Reworking an antibody interface with bacterial ClpS

The starting design was an antibody Fv modelled against a largely helical face of ClpS, an adaptor of the bacterial Clp protease. The structures and binding outcomes described here were all predicted by computation, and none was measured in an experiment.

Target sequence: MSTDVPFLPFEQGDPSHDEVVEIALPTRVVLYNDDWHTFDEVIEQIIRATSCSYDHAEACTYEVHHHGKSIVFEGDMGDCLRVSSVLEEISLHTQLEC

Starting design: VH: QVQLVQSGPEVKKPGASVKVSCKASGYNILDYEISWVRQAPGQGLEWLGWIDAKEDMTNYAQKFQGRVTMTTDTSTSTASMELRSLRSDDTAVYYCARGIKAEVEPGTYIPSVGFDPWGQGTLVTVSS VL: DIQMTQSPVSLSASVGDRVTITCRASQSVQRFLNWYQQKPGRAPKLLIYYTSRLQTGGPSRFSGRGSETEFSLTISSLQPEDFATYYCQQDFDSPWTFGQGTKLEIK

The two are predicted to dock like this:
Amino acid sequence: MSTDVPFLPFEQGDPSHDEVVEIALPTRVVLYNDDWHTFDEVIEQIIRATSCSYDHAEACTYEVHHHGKSIVFEGDMGDCLRVSSVLEEISLHTQLEC
Amino acid sequence: QVQLVQSGPEVKKPGASVKVSCKASGYNILDYEISWVRQAPGQGLEWLGWIDAKEDMTNYAQKFQGRVTMTTDTSTSTASMELRSLRSDDTAVYYCARGIKAEVEPGTYIPSVGFDPWGQGTLVTVSS
Amino acid sequence: DIQMTQSPVSLSASVGDRVTITCRASQSVQRFLNWYQQKPGRAPKLLIYYTSRLQTGGPSRFSGRGSETEFSLTISSLQPEDFATYYCQQDFDSPWTFGQGTKLEIK
Repeated sequence: MSTDVPFLPFEQGDPSHDEVVEIALPTRVVLYNDDWHTFDEVIEQIIRATSCSYDHAEACTYEVHHHGKSIVFEGDMGDCLRVSSVLEEISLHTQLEC
Repeated sequence: QVQLVQSGPEVKKPGASVKVSCKASGYNILDYEISWVRQAPGQGLEWLGWIDAKEDMTNYAQKFQGRVTMTTDTSTSTASMELRSLRSDDTAVYYCARGIKAEVEPGTYIPSVGFDPWGQGTLVTVSS
Repeated sequence: DIQMTQSPVSLSASVGDRVTITCRASQSVQRFLNWYQQKPGRAPKLLIYYTSRLQTGGPSRFSGRGSETEFSLTISSLQPEDFATYYCQQDFDSPWTFGQGTKLEIK
């Protein structure tokens, strides 16, 4: 995926990095369905990973169940890696997308 | 207002096929699944499958796998269901119905919302 | 396939009565349970989704509750326009399945 946007967010950490500011497409954590986690196990792990509401985790879990995958989190790369890591602690399958 | 308007009644012989169309208005059919449900005379409701035009996916009830094909034409906002190898027990009113939203974004929450709205129904009669 | 069993199959009640219809699933459907009203000659109409959420524009006298395998629809004060057949439906596991229906007749 790559849709040009006027600007992509930079991670700001170096004052000398100043020439062009592009708005980065947010990174997304995609969760995939499997046949061995219960509905409730997935909900609980999404909450643990993302700190979202129960209703949001349930909606994502239903979408994974119904469509085979769901975008469960969107943010910067560091946060997405952390979320993916927590989800994968119970062997859920994730990918990061831009 | 959101509406689903279906094609008119059909009379078919056993072994034939039927194609029922369902034209959506008031919303973009890429945004929601469309399900097909039938009701034999005096009987209850039976789900045949759903189609998701955005993801180009279908899910058919196993009972109809191999006999049903669901398609969409986004340029005309129309969903269609074709049932092949018709038998007399396929006589029923066939409904299209709008189902779950096809995709949600993080931070946006849209739970399952059931079927709403339904088309007016299309009577398909299969008789010799 | 998840079988949905409604009870009673039919019932008669008077205007103003409190009526409860039950729906049992053969295995858990979590809270993914919907209720429809169907009047003769018409398409079903969504009343309740996700166990207890009243569809926009639906009368507040309708309520739903339950979870897992046992659900109910309650009409708190029956009105003449509530004469219809009511169906529960699960949308948790494919194939989506409906209960056999409950025909409500008003005396």

Residues are numbered sequentially along each chain, not by an antibody convention. Heavy-chain Glu33, Trp50 and Asp52 gathered around the target's His66 and His67, while the long CDR-H3 loop reached from Tyr62 to Ile71 and Glu74. The light chain covered the target's Phe39, Glu58, Tyr62, His65 and His66. Each round was compared with the parent, the best design up to that point.

The first round evaluated heavy-chain Glu33→Tyr in CDR-H1, which hurt predicted binding. Glutamate had hydrogen-bonded to both target histidines, His66 and His67, whereas tyrosine reached only His67. The pose shifted, and heavy-chain Trp50 and Asp52 lost their histidine contacts, suggesting that a compact acid suited this spot better than a ring.

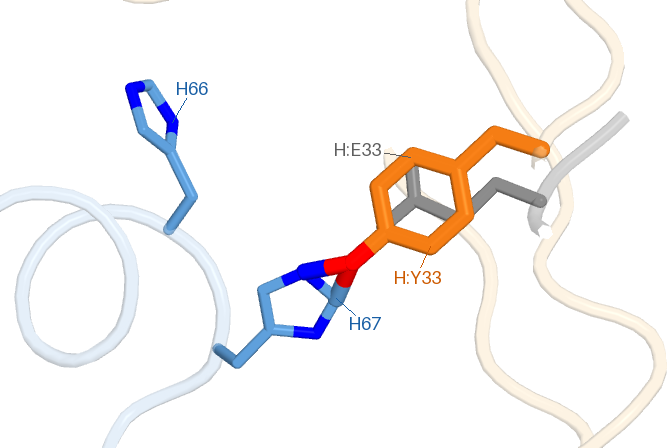
Heavy-chain Glu33→Tyr beside target His66 and His67, with the old side chain in gray, the new one in orange and target residues in blue. In every panel, a dashed line is a polar contact in that particular model; the description keeps to bonds found in a majority of the models.

Next came heavy-chain Pro106→Phe in CDR-H3, which left predicted affinity about the same. Proline had rested against the target's Ile71 and Glu74, and phenylalanine lay along Val72, Phe73 and Glu74. The larger ring apparently traded one peripheral contact patch for another.

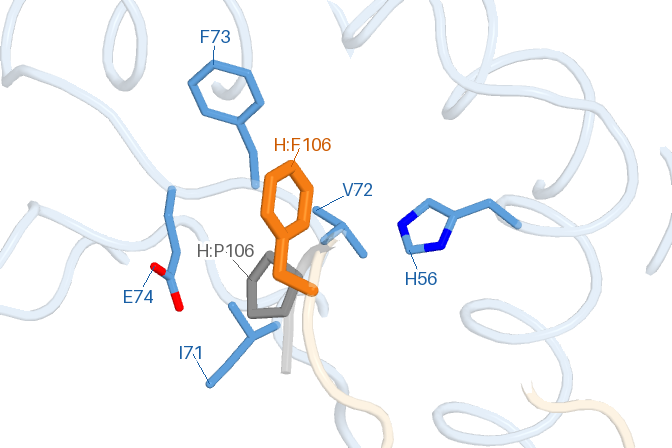
Heavy-chain Pro106→Phe with target Ile71, Val72, Phe73 and Glu74.

After heavy-chain Val113→Thr, also in CDR-H3, the modelled complex was about as stable as before. Valine had made no steady target contact, while the similarly sized threonine touched Tyr62. Small losses elsewhere in the loop may have offset this, and the starting design remained the parent.

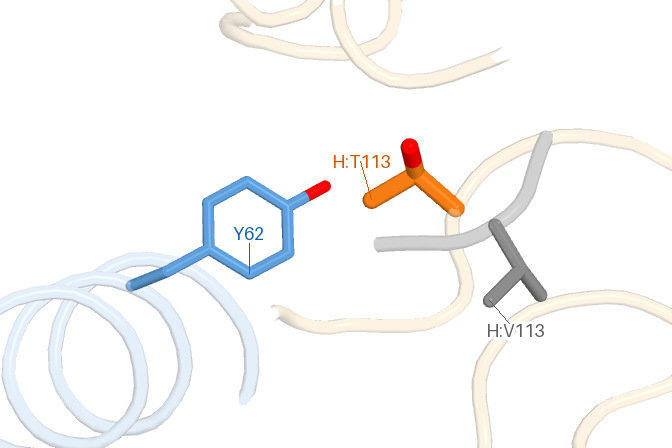
Heavy-chain Val113→Thr near target Tyr62.

The fourth round paired light-chain Gln30→Arg and Phe32→Tyr in CDR-L1, and predicted binding went up sharply. Arginine kept glutamine's contact with the target's Phe39 and added salt bridges to Asp40 and Glu58. Tyrosine preserved the ring's packing against Phe39 and Tyr62 and hydrogen-bonded to Glu58. A positive charge and a hydroxyl both plausibly suited this acidic patch, though their contributions could not be separated. Both replacements were carried forward in the new parent.

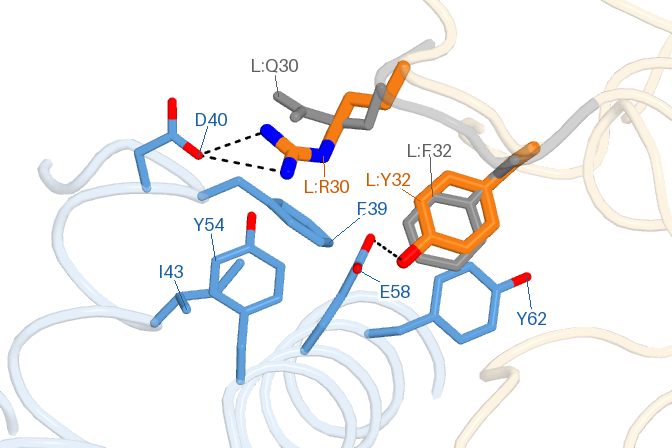
Light-chain Gln30→Arg and Phe32→Tyr with target Phe39, Asp40, Glu58 and Tyr62.

The next replacement was light-chain Tyr32→Leu, and the predicted hold became much looser. Leucine still met the target's Tyr62 but lost Phe39 and the hydrogen bond to Glu58. A greasy side chain alone seemed a poor substitute for a ring with a polar tip.

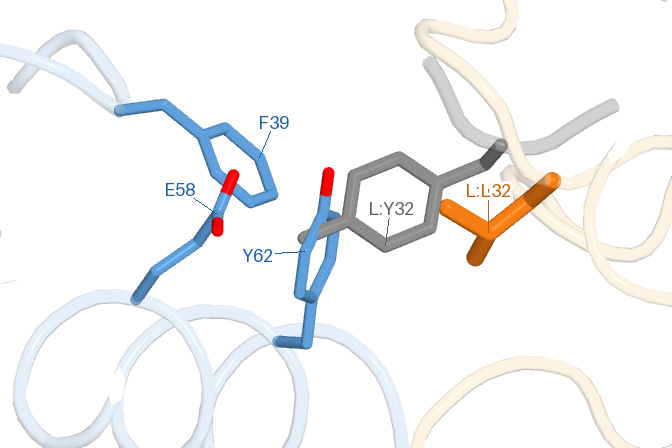
Light-chain Tyr32→Leu with target Phe39, Glu58 and Tyr62.

With heavy-chain Ser112→Asn in CDR-H3, the predicted hold loosened greatly. Serine had only grazed the target's Tyr62, and the variant could not be placed reliably. There may have been little room for a larger side chain, but the contacts could not establish that.

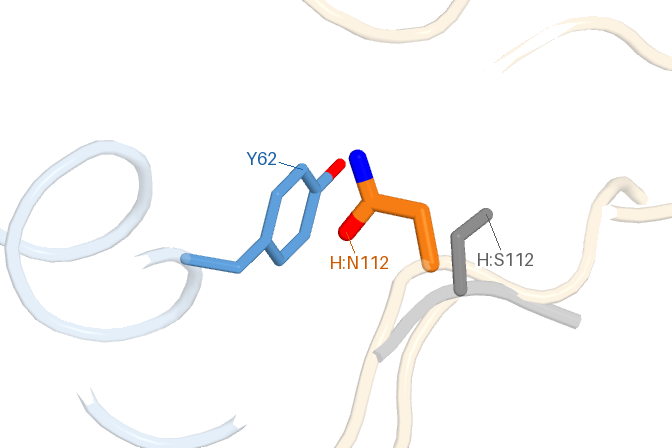
Heavy-chain Ser112→Asn near target Tyr62, with the variant laid onto the parent's pose.

Round seven tested heavy-chain Trp50→Asp in CDR-H2, which badly hurt predicted binding. Tryptophan had packed against the target's His66, while aspartate found no lasting partner. Heavy-chain Glu33, Asp52 and Met57 also lost histidine contacts, so the broad indole ring probably supported this whole corner.

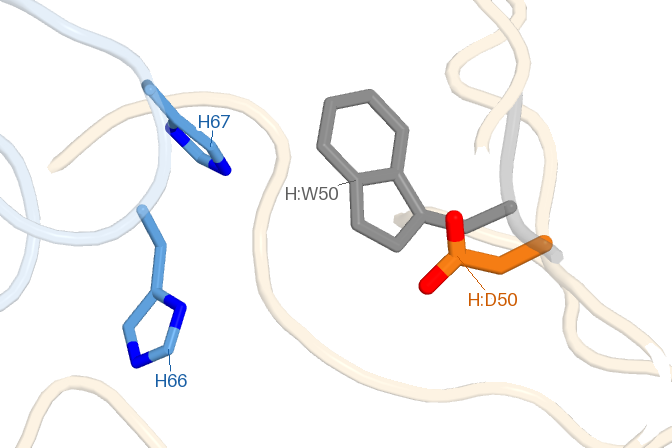
Heavy-chain Trp50→Asp beside target His66 and His67.

Heavy-chain Glu33→His and light-chain Tyr32→Phe came together, and predicted affinity fell far below the parent's. Like the tyrosine tried there earlier, the new histidine reached the target's His67 but not His66. Phenylalanine packed against Glu58 and Tyr62 but had no hydroxyl for hydrogen bonding. Either replacement, or both, could have caused the drop.

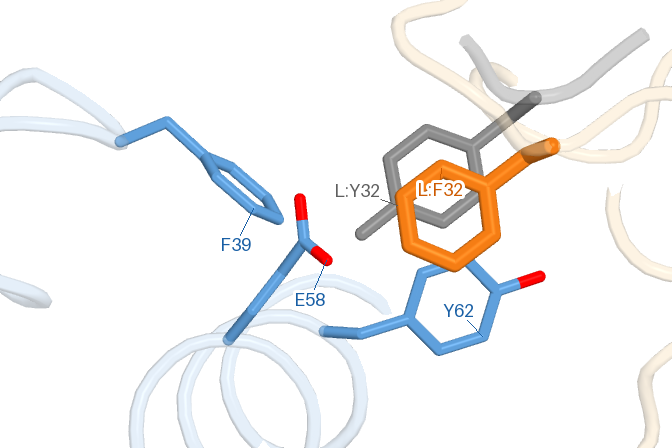
Light-chain Tyr32→Phe with target Phe39, Glu58 and Tyr62.

Owing to heavy-chain Ile100→Pro in CDR-H3, the modelled complex weakened greatly. Isoleucine had lain against the target's Tyr62 and His66, and no trustworthy pose emerged for the variant. Proline restricts the backbone and lacks an amide hydrogen, so it may have distorted the base of the loop.

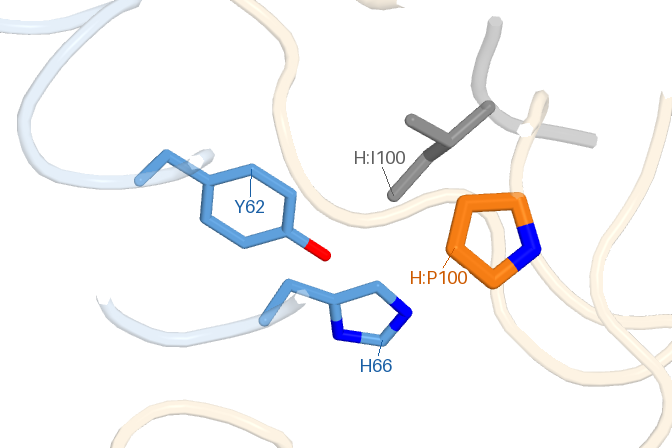
Heavy-chain Ile100→Pro with target Tyr62 and His66.

In round ten, light-chain Asp91→Thr in CDR-L3 sent predicted binding up. Both residues made a backbone hydrogen bond to the target's Tyr62, so that contact did not explain the gain. Shedding a negative charge against an acidic target may have helped. Heavy-chain Val104, Glu105 and Thr108 now met the target's Asp55, Ser53 and His56, respectively, while Ile100 lost its contacts. Those same additions had appeared in the first round, however, and were no guarantee of improvement. This design became the parent.

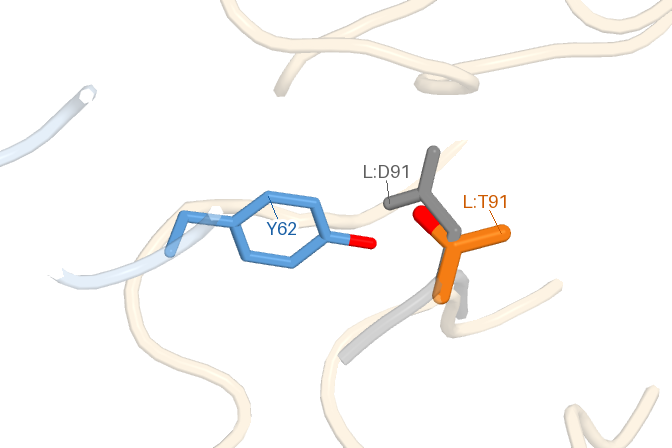
Light-chain Asp91→Thr beside target Tyr62.

The following replacement was heavy-chain Val104→Tyr in CDR-H3, and the predicted hold was looser. Valine had packed against the target's Asp55, but tyrosine made no steady contact. The pose shifted, and the loop regained some older contacts while leaving Ser53 and His56. The bulky ring perhaps did not fit the parent's arrangement.

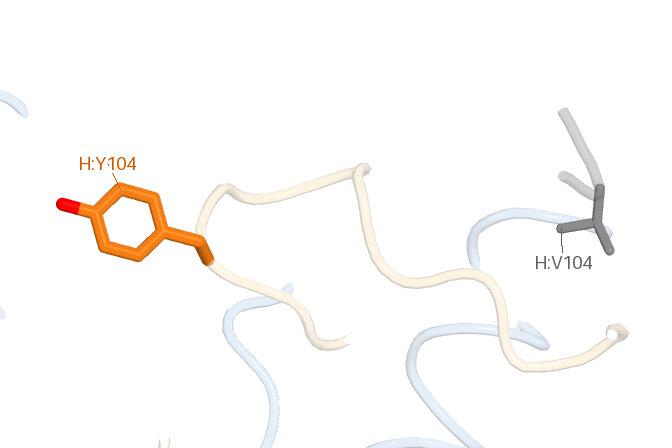
Heavy-chain Val104→Tyr, with the parent laid onto the new pose and no target residue close enough to draw.

With heavy-chain Pro111→His in CDR-H3 and light-chain Trp96→His in CDR-L3, the predicted hold loosened severely. Proline had packed against the target's Tyr62 and tryptophan against His66. Both gave way to a more polar ring, but the variant's placement was too uncertain to show which mattered.

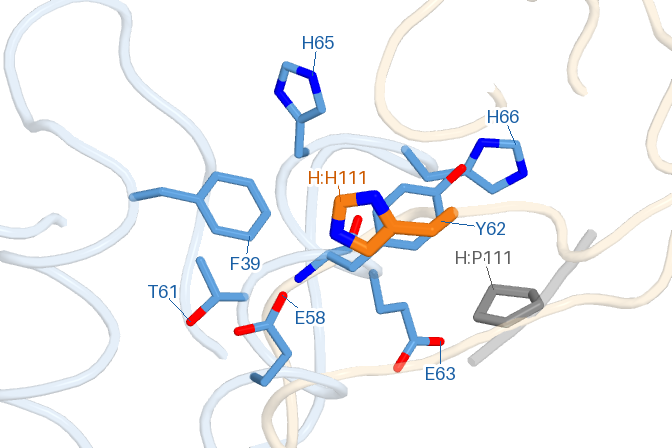
Heavy-chain Pro111→His among target residues including Tyr62, His65 and His66, with the variant laid onto the parent's pose.

Round thirteen evaluated heavy-chain Tyr109→Asn in CDR-H3 with light-chain Tyr32→Gly, a pair that greatly hurt predicted binding. Heavy-chain position 109 only brushed the target's Ala59 before and after. Glycine lost the bond to Glu58 and most of the packing on Tyr62, and heavy-chain Glu105 sat near the like-charged Asp55. The leucine result made light-chain position 32 the likelier cause, though this round did not isolate it.

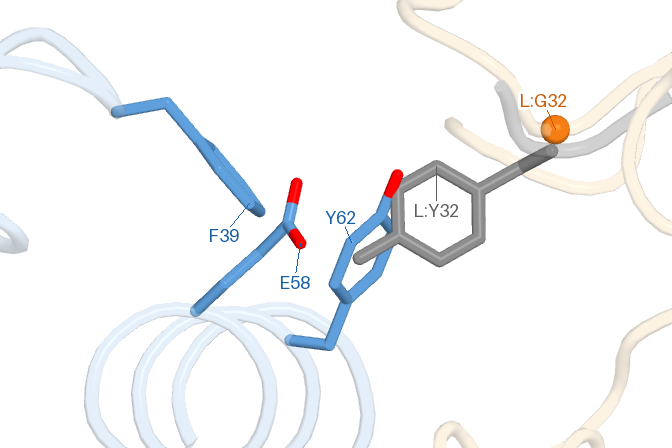
Light-chain Tyr32→Gly with target Phe39, Glu58 and Tyr62.

Heavy-chain Ser112→Phe lowered predicted affinity by a wide margin. Where serine had skimmed the target's Tyr62 and His66, phenylalanine pressed against both and reached His67. Yet heavy-chain Glu33 and Trp50 lost their hold on His66. Together with the asparagine result, this suggested that extra bulk here crowded out more useful contacts.

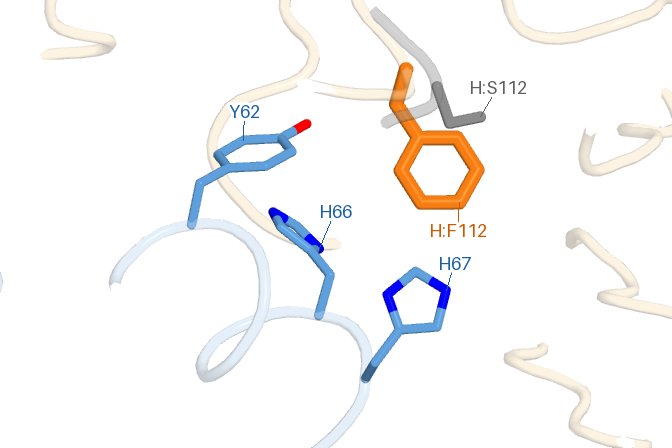
Heavy-chain Ser112→Phe with target Tyr62, His66 and His67.

After heavy-chain Val104→Lys and light-chain Arg30→Thr, the modelled complex was much weaker. Lysine kept valine's contact with the target's Asp55 and added a salt bridge to Glu58. Threonine hardly reached Phe39 and gave up arginine's salt bridges to Asp40 and Glu58 and its hydrogen bond to Tyr54. The new charge pair apparently could not compensate, although neither replacement was tested alone.

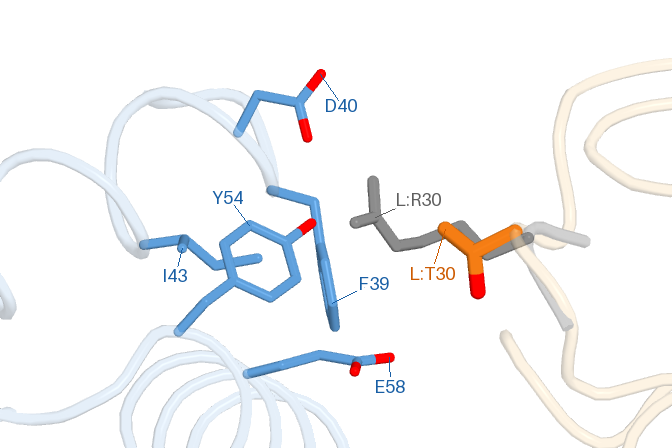
Light-chain Arg30→Thr with target Phe39, Asp40, Tyr54 and Glu58.

In round sixteen, light-chain Arg30→Gln and Thr91→Asn sent predicted binding far down. The parent's arginine had paired with the target's acids, and its threonine had made a backbone bond to Tyr62. Neutral glutamine cannot form salt bridges, but with no dependable pose and two replacements, the cause stayed uncertain.

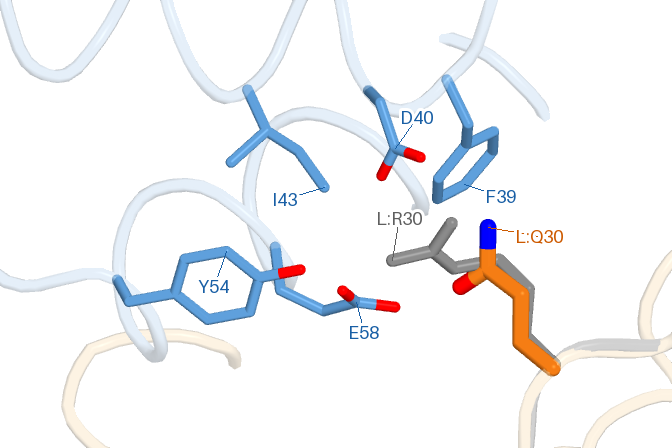
Light-chain Arg30→Gln with target Phe39, Asp40, Tyr54 and Glu58, with the variant laid onto the parent's pose.

The best design overall came from round ten and carried light-chain Gln30→Arg, Phe32→Tyr and Asp91→Thr, with the heavy chain unchanged. Its interface was modelled with confidence, and its predicted binding was far better than the starting design's.

Final design: VH: QVQLVQSGPEVKKPGASVKVSCKASGYNILDYEISWVRQAPGQGLEWLGWIDAKEDMTNYAQKFQGRVTMTTDTSTSTASMELRSLRSDDTAVYYCARGIKAEVEPGTYIPSVGFDPWGQGTLVTVSS VL: DIQMTQSPVSLSASVGDRVTITCRASQSVRRYLNWYQQKPGRAPKLLIYYTSRLQTGGPSRFSGRGSETEFSLTISSLQPEDFATYYCQQTFDSPWTFGQGTKLEIK

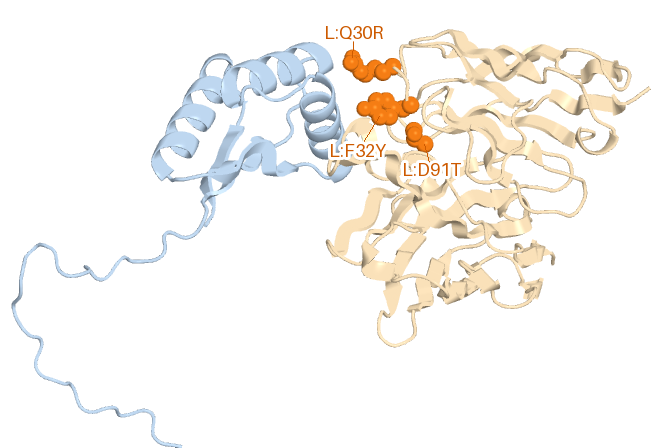
The final complex, with the target in pale blue, the binder in pale orange and side chains that differ from the start as orange spheres.

For the target's Phe39, Asp40, Glu58 and Tyr62, the predictions favored a long positive side chain at light-chain position 30 together with a hydroxyl-bearing ring at 32. They also preferred threonine to aspartate at light-chain 91. Around the target's His66 and His67, they favored an acid at heavy-chain 33 and a broad aromatic at 50, while light-chain Phe92, Asp93 and Trp96 covered His65 and His66. In CDR-H3, they favored a small residue at 112 and valine over tyrosine at 104, with some freedom at 106 and 113 in the starting design. They argued against proline at heavy-chain 100, against stripping the charge or ring from light-chain 30 and 32, and against bulk that gained contacts by disturbing those around the target's histidines.